# Designing a minibinder against an Rrf2 family regulator

The target was an Rrf2 family transcriptional regulator from Planctomycetota, possibly a single domain of the full protein. The site was a mostly helical surface with loops along one edge. All structures and binding effects here were computed, and none was measured in a laboratory.

Target sequence: MSILLSRSCEYAIQSILYIASMGNDTPVQQREISKTLNIPSPFLGKILQSLVHSKILVSQKGKSGGFLLVKPAKEIYLYEIMKIVEGDNFLEGCFLGFPGCNDDAPCPLHNHWKKAKENILELLKKSNLEELSKGLESKIREIAKLCNISGEK

Starting binder, 90 residues: GKAEKEFLKAVEKLRKSKEKTMWKDAMKLVKSLTKLSKKEAEKLMKKYAKKFSKKILEQIRKQAFRFLPLDPENRGIHLAVYDVVLEALQ

Predicted complex (target, then binder):
Amino acid sequence: MSILLSRSCEYAIQSILYIASMGNDTPVQQREISKTLNIPSPFLGKILQSLVHSKILVSQKGKSGGFLLVKPAKEIYLYEIMKIVEGDNFLEGCFLGFPGCNDDAPCPLHNHWKKAKENILELLKKSNLEELSKGLESKIREIAKLCNISGEK
Amino acid sequence: GKAEKEFLKAVEKLRKSKEKTMWKDAMKLVKSLTKLSKKEAEKLMKKYAKKFSKKILEQIRKQAFRFLPLDPENRGIHLAVYDVVLEALQ
């Protein structure tokens, strides 16, 4: 579970990075994503529908169908995904949870949190799906090697 | 044997595949290797990797990678295939 991201956003990012890792030549089915990433299928379905509605994904019909990116992975950034799933209120709240925290009525952490948010948003705006999908592939491969070495078949 | 004959059929189909169906033919090739021992699958993949285009090798890599979580029973074979193809792509 992510320390920073909602469950929905965590699953959305993982799902779209997996789809990106397969490229635009291989449609990816919902059940494949659910099984690979251990995401409940009904919950995943809502996330994928949201990404289709927002024109990040396209759904191909038929028995050989599935989900594909609308454009190349290198042209899609994490910030776009975060905005779709979390909305415009992503990181808008007070770190300590106080209502109405702003520059005119700050909590004790307001200015520090504001600076931290800027750095987080910069990261999200710089990170495209192509770069990150290569990292996901590498991580899944390393996990598979560890399982194989431990004697789990 | 029968398992090796299935692999060889998959090789021929994958070589002739069109771009839109290449992923399916690569998937079938990878699945055919799970009917062999890890050692046999590795040997066959090394032998035939030299005869595949880069595009075909990338699809085989993707399908072997895809099966690591989806077919954990055969993880050792999928990992061996992935590594052989990755080396061939260098």
């Amino acid at each position: 579970m992510s320390i920073l991201l909602s469950r929905s956003c965590e699953y959305a990012i993982q799902s779209i990075l997996y789809i990106a890792s397969m490229g635009n030549d291989t449609p990816v089915q919902q059940r494949e994503i659910s099984k690979t990433l251990n995401i409940p299928s009904p919950f995943l379905g809502k996330i994928l529908q949201s990404l289709v509605h927002s024109k990040i994904l396209v759904s191909q019909k038929g028995k050989s169908g599935g989900f594909l990116l609308v454009k190349p992975a290198k042209e899609i950034y994490l910030y776009e995904i975060m905005k779709i799933v979390e909305g415009d209120n992503f990181l808008e709240g007070c770190f300590l949870g106080f209502p109405g925290c702003n520059d005119d009525a700050p909590c004790p952490l307001h200015n520090h949190w504001k600076k931290a948010k800027e750095n987080i948003l910069e990261l999200l705006k710089k990170s495209n799906l192509e770069e990150l999908s290569k990292g996901l592939e590498s991580k899944i491969r390393e996990i598979a090697k560890l399982c194989n070495i431990s004697g789990e078949k | 044997g029968k398992a090796e004959k299935e692999f060889l059929k998959a090789v021929e189909k994958l070589r002739k595949s069109k771009e839109k169906t290449m992923w399916k033919d690569a998937m079938k090739l990878v699945k055919s290797l799970t009917k062999l021992s890890k050692k046999e699958a590795e040997k066959l993949m090394k032998k035939y990797a030299k005869k595949f285009s880069k595009k075909i090798l990338e699809q085989i890599r993707k399908q072997a990678f895809r099966f690591l979580p989806l077919d954990p029973e055969n993880r050792g074979i999928h990992l061996a295939v992935y590594d052989v193809v990755l080396e061939a792509l260098q």

The binder's helices 2, 4 and 5 faced two stretches of the target, one around Met22 to Thr36 and another around Glu137 to Lys145. Every substitution below was in the binder, and each variant was built on and compared with the current lead, initially the starting design.

## 1. F65W/Y82I

Phe65, in helix 4, rested against the target's Glu137 and Ile140. Tyr82, in helix 5, hydrogen-bonded to the same glutamate and lay against target Arg141.

The model said that F65W/Y82I weakened the interface, so it was dropped. No reliable binding arrangement emerged. Isoleucine cannot supply tyrosine's hydrogen bond, and tryptophan needs more room than phenylalanine, so either could have been responsible.

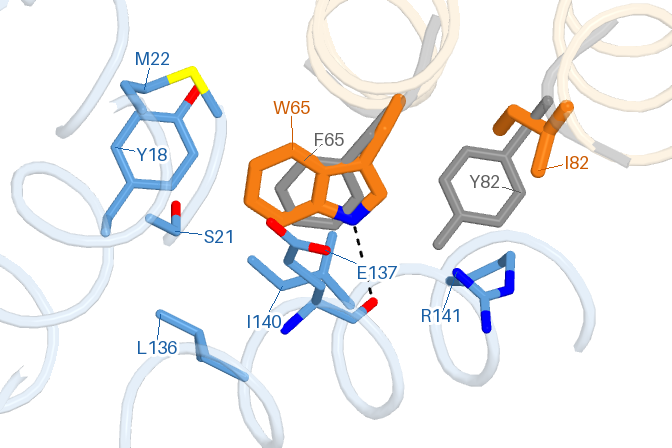
F65W/Y82I near target Glu137, Ile140 and Arg141, with old side chains in gray, new ones in orange and target residues in blue. Dashes in these pictures mark polar contacts in a single prediction; the description keeps to bonds found in a majority of the models.

## 2. K24E/R61I/R66E

Lys24, in helix 2, hydrogen-bonded to the target's loop residue Ser64. In helix 4, Arg61 formed a salt bridge with target Glu137, while Arg66 touched target Met22 and paired with Glu32.

Our calculations indicated that K24E/R61I/R66E strongly disfavored complex formation, and the lead stood. The variant could not be placed with confidence. Removing three positive charges and adding two negative ones probably suited this acidic patch poorly, especially opposite Glu32.

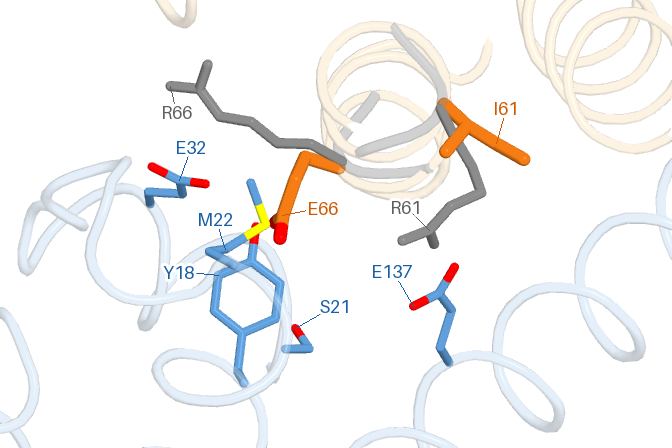
R61I and R66E overlaid on the earlier design's pose, near target Met22, Glu32 and Glu137.

## 3. W23N/K62L

Trp23, in helix 2, lay on the target's loop at Thr26 and Pro27. Lys62, in helix 4, leaned on target Met22.

Set against the current lead, W23N/K62L was about equal in predicted binding and was not adopted. Asn23 only grazed Thr26, while Leu62 kept the methionine contact. Either the large ring contributed little, or a hydrophobic leucine beside Met22 offset its loss.

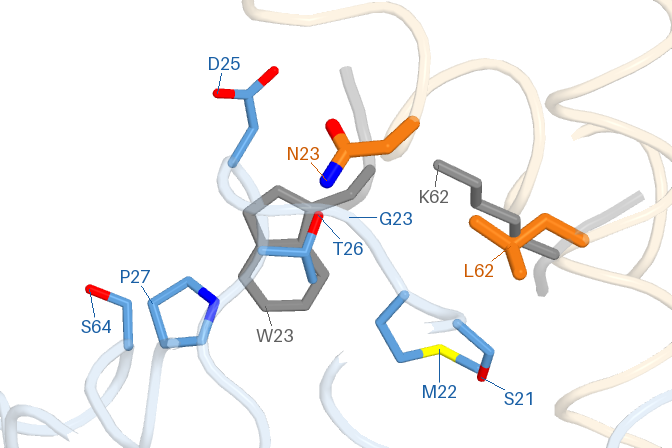
W23N/K62L beside target Met22, Thr26 and Pro27.

## 4. R66K/L79S

Arg66 spanned the target's Met22 and Glu32, and Leu79, in helix 5, sat against target Lys145.

The R66K/L79S variant showed greatly reduced binding in the model and was discarded. Its position on the target was uncertain. Lysine keeps the charge but lacks arginine's reach and flat, multiply hydrogen-bonding tip, while serine offers little to cover the carbon chain of Lys145. Their effects could not be separated.

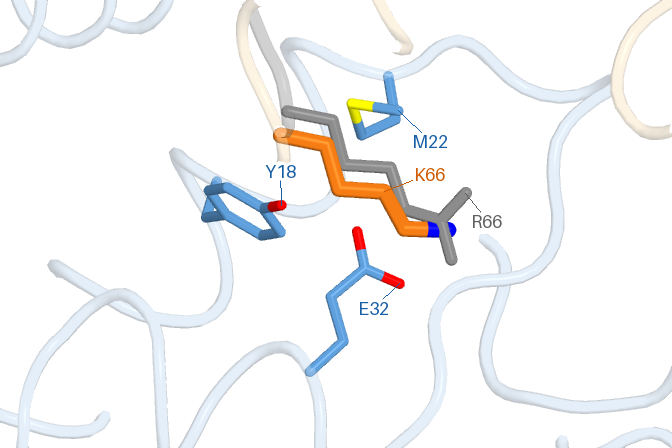
R66K with target Tyr18, Met22 and Glu32.

## 5. F65L/D83S

Phe65 covered the target's Glu137 and Ile140, and Asp83, in helix 5, made a salt bridge with target Arg141.

The computed call for F65L/D83S was that binding went down, leaving the lead unchanged. There was no trustworthy complex to inspect. Leucine presents less surface than an aromatic ring and serine has no charge to offer Arg141, so both were plausible causes.

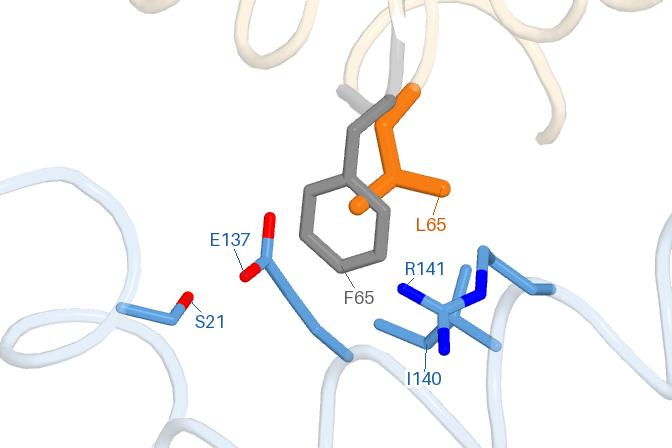
F65L among target Ser21, Glu137, Ile140 and Arg141.

## 6. Q59E/R66L/L70I

All three positions lay in helix 4. Gln59 brushed the target's Asp25 and Thr26, and Arg66 engaged its Met22 and Glu32. Leu70 touched target Glu32 and Lys35, with a backbone hydrogen bond to the latter.

Introducing Q59E/R66L/L70I gave a steep decline in predicted binding, and it was set aside. No dependable pose was found. Leucine could not replace the salt bridge to Glu32, and a glutamate near Asp25 may have added repulsion.

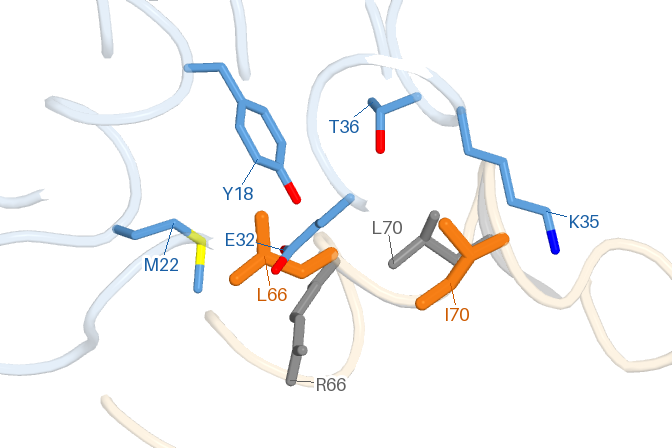
R66L and L70I superposed on the earlier design's pose, near target Met22, Glu32, Lys35 and Thr36.

## 7. T34Q/P69L

Thr34, in helix 2, had no consistent contact with the target. Pro69, in helix 4, touched target Thr36.

The model said that T34Q/P69L strengthened the interface, and it became the current lead. Leu69 retained Thr36 and also reached the target's Tyr18 and Ile140, while Gln34 stayed clear. Elsewhere, Lys62 gained a salt bridge to target Asp25 and Tyr82 settled against Glu137, though Leu70 stopped packing on Lys35.

The likeliest explanation was that leucine filled hydrophobic space beyond proline's reach, but it was never tested alone.

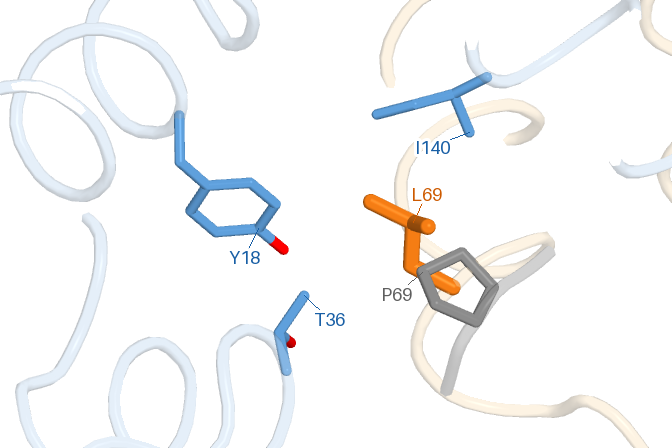
P69L with target Tyr18, Thr36 and Ile140.

## 8. L79W/D83Q

These helix 5 residues sat a turn apart, Leu79 against the target's Lys145 and Asp83 paired with its Arg141.

Our calculations indicated that L79W/D83Q heavily disfavored complex formation, so neither substitution was kept. The binding geometry was unresolved. Tryptophan may have been too bulky against the target helix, and glutamine, like serine earlier, removed the charge facing Arg141.

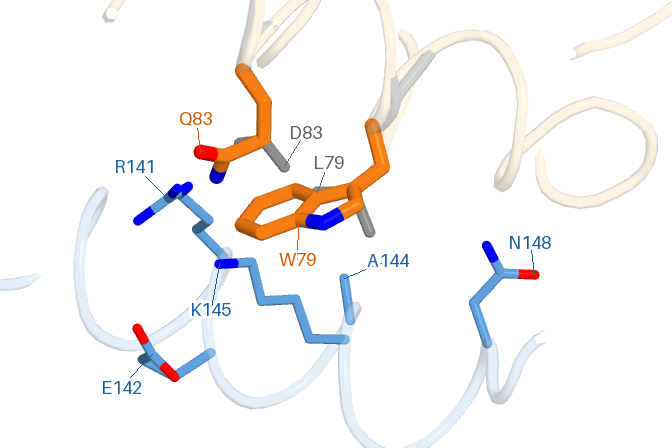
L79W/D83Q laid onto the earlier design's pose, beside target Arg141, Ala144 and Lys145.

## 9. W23Y/Y82R

Trp23 now covered the target's Asp25, Thr26 and Pro27. Tyr82 hydrogen-bonded to target Glu137 and lay against both it and Arg141.

Compared with the current lead, W23Y/Y82R was far inferior in predicted binding and was rejected. It had no convincing placement. Since variant 3 had tolerated losing Trp23, suspicion fell more on Y82R, which removed a ring and put a positive charge next to Arg141.

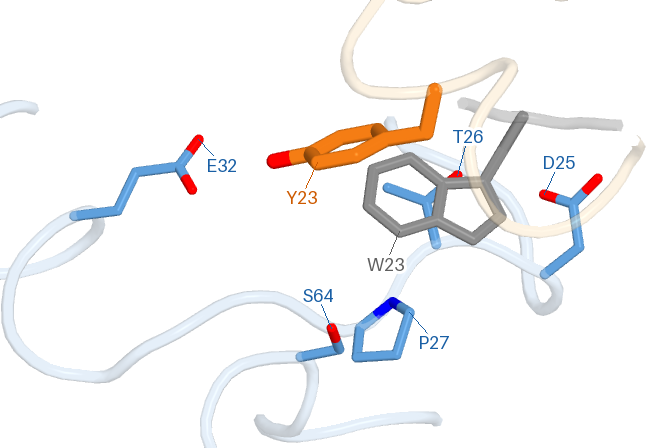
W23Y by target Asp25, Thr26 and Pro27.

## 10. F65W/L70A

Phe65 nestled against the target's Met22, Glu137 and Ile140, and Leu70 rested on its Glu32.

The F65W/L70A variant showed reduced binding in the calculations, so the lead stayed. Trp65 kept Glu137 and Ile140 and hydrogen-bonded to target Ser21, but no longer packed on Met22. Ala70 merely skimmed target Thr36, and Leu69 lost its contact with that residue. The new hydrogen bond apparently did not make up for the lost packing.

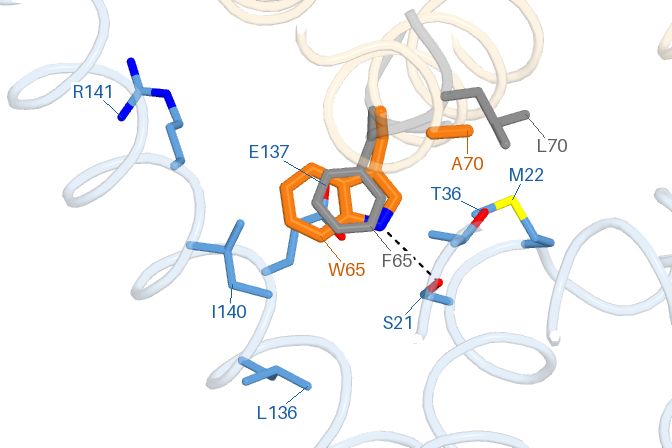
F65W/L70A near target Ser21, Met22, Thr36, Glu137 and Ile140.

## 11. M22G/K24L/L68F

The binder's own Met22, in helix 2, made no lasting target contact. Lys24 hydrogen-bonded to target Ser64, and Leu68, in helix 4, touched target Ala144.

For M22G/K24L/L68F, the predicted call was binding sharply down, and nothing was carried forward. The model gave no firm arrangement. Glycine could have destabilized helix 2, leucine could not bond to Ser64, and a rigid phenyl ring may have crowded Ala144.

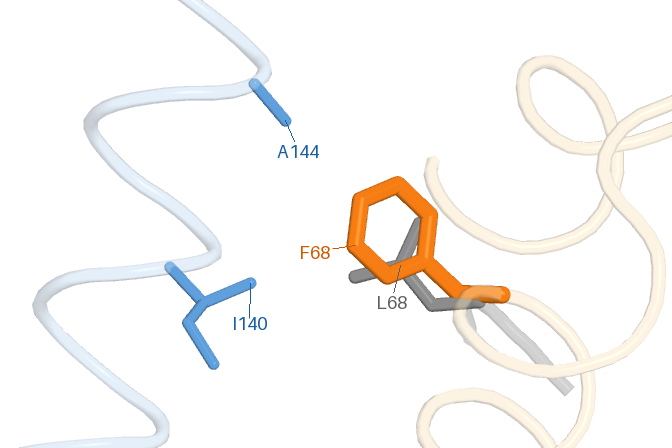
L68F next to target Ile140 and Ala144.

## 12. E19P/K62N/R75Q

Glu19, in helix 2, had been near the target's Asp25 at the start but had no steady partner in the current lead. Lys62 touched target Met22 and paired with Asp25. Arg75, in helix 5, lay against target Ala144.

Introducing E19P/K62N/R75Q brought an improvement in predicted binding, making this the current lead. Asn62 still touched Met22 and now hydrogen-bonded to its backbone. Gln75 kept Ala144, and Pro19 made no regular contact. Phe65 gained target Ser21 and Leu79 gained Ala144, while Arg61 lost its salt bridge to Glu137.

Shorter polar side chains may have let the helices sit more snugly, outweighing the loss of two salt bridges.

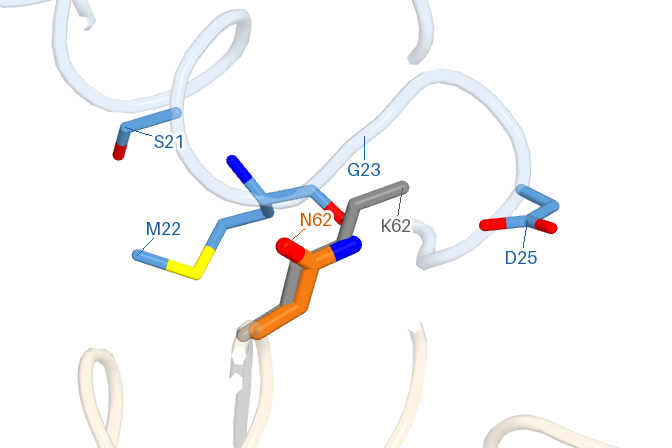
K62N beside target Ser21, Met22, Gly23 and Asp25.

## 13. Q59N/N62K

Gln59 now hydrogen-bonded to the target's Asp25, and Asn62 to the backbone of its Met22.

The model said that Q59N/N62K weakened the interface, so Gln59 and Asn62 remained. The shorter Asn59 scarcely reached Asp25. Lys62 touched Met22 and recovered the Asp25 salt bridge, but lacked the backbone bond. Arg61 paired with target Glu137 again and Arg66 packed against Glu32, while Phe65 lost Ser21.

This suggested that well-placed hydrogen bonds were worth more here than extra salt bridges, although the reversal at 62 was not isolated.

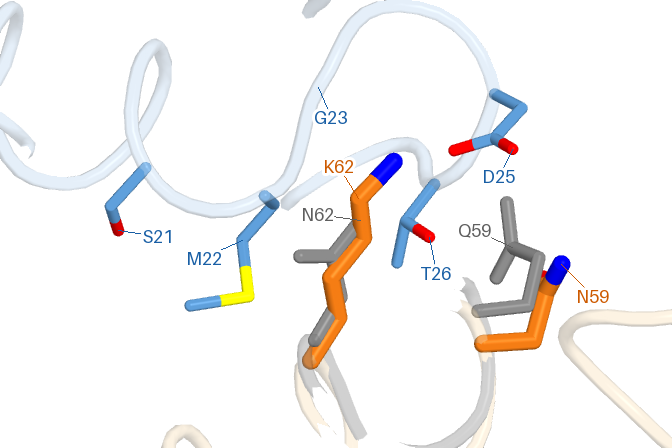
Q59N/N62K near target Met22, Asp25 and Thr26.

## 14. R66Y/I77H

Arg66 still lay on the target's Met22 and paired with its Glu32. Ile77, in helix 5, had no persistent target contact.

Our calculations indicated that R66Y/I77H strongly disfavored complex formation, and it was not kept. No credible pose resulted. As with every other replacement of Arg66, losing the arginine's pairing with Glu32 was a likely cause, though histidine at 77 might also have disturbed the binder's fold.

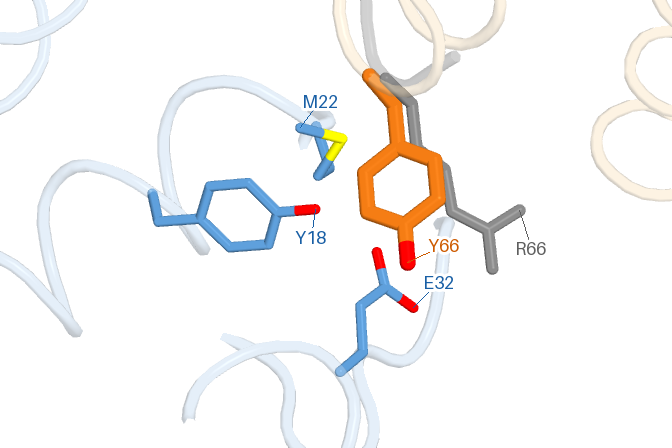
R66Y overlaid on the earlier design's pose, with target Tyr18, Met22 and Glu32.

## 15. L68M/I77V

Leu68 sat against the target's Ala144, while Ile77 made no steady contact across the interface.

Set against the current lead, L68M/I77V was superior in predicted binding and replaced it. Met68 touched Ala144 only lightly and Val77 remained out of contact, but the binder's Gly76 gained a backbone hydrogen bond to target Asn148. The substituted residues' own contacts did not explain the gain; a small repositioning of helix 5 was one possibility.

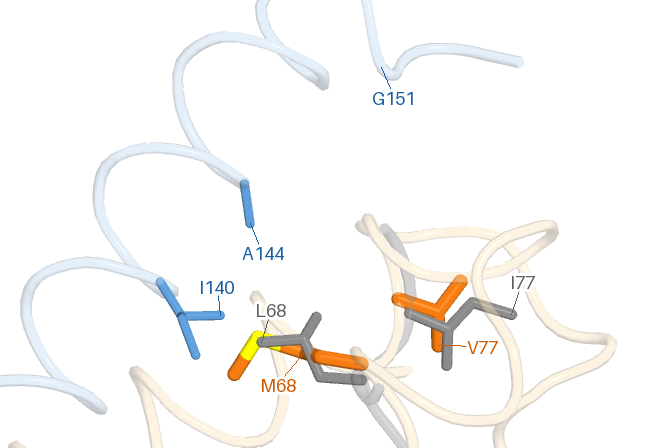
L68M/I77V with target Ile140, Ala144 and Gly151.

## The final design and what this target wants

The best design overall was variant 15, carrying E19P/T34Q/K62N/L68M/P69L/R75Q/I77V. Its predicted binding was far better than that of the start, and its interface was modelled with confidence.

Final sequence: GKAEKEFLKAVEKLRKSKPKTMWKDAMKLVKSLQKLSKKEAEKLMKKYAKKFSKKILEQIRNQAFRFMLLDPENQGVHLAVYDVVLEALQ

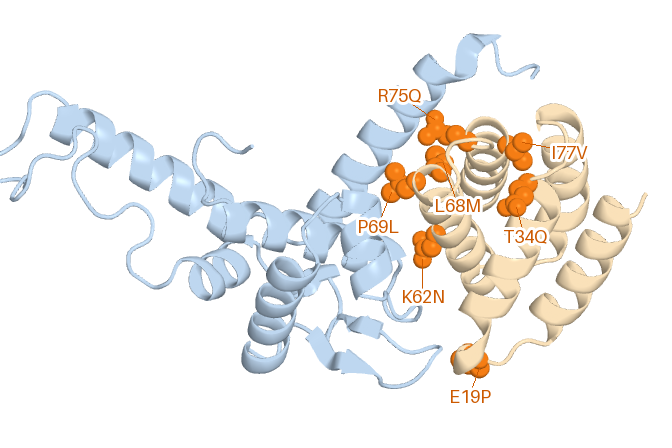
The whole final complex, with the target in pale blue, the binder in pale orange and side chains differing from the start as orange spheres.

Substitutions always came in groups, so these preferences were inferred. On the binder's helix 4, the predictions favored a hydrophobic center: Phe65 against target Ser21, Met22, Glu137 and Ile140, Leu69 against Tyr18 and Thr36, and Leu70 against Glu32. Beside it, they favored Arg66 for the Glu32 salt bridge and a short amide, Asn62, for the Met22 backbone. Gln59 and Gln63 added hydrogen bonds to target Thr26.

On helix 5, they favored Tyr82 and Asp83 to complement target Glu137 and Arg141, a medium-sized Leu79 over Ala144 and Lys145, and hydrogen bonds to Asn148 from Gln75 and the Gly76 backbone. On helix 2, Lys24 held target Ser64, while Trp23 appeared more replaceable.

The predictions argued against replacing Arg66, even with lysine, resizing Phe65 or Leu79, neutralizing Asp83 or removing the Tyr82 ring. They also discouraged an aromatic at 68 and new acidic residues facing the target's Asp25 or Glu32. Beyond the salt bridges to Glu32 and Arg141, they favored close packing and well-placed hydrogen bonds over additional charge pairs.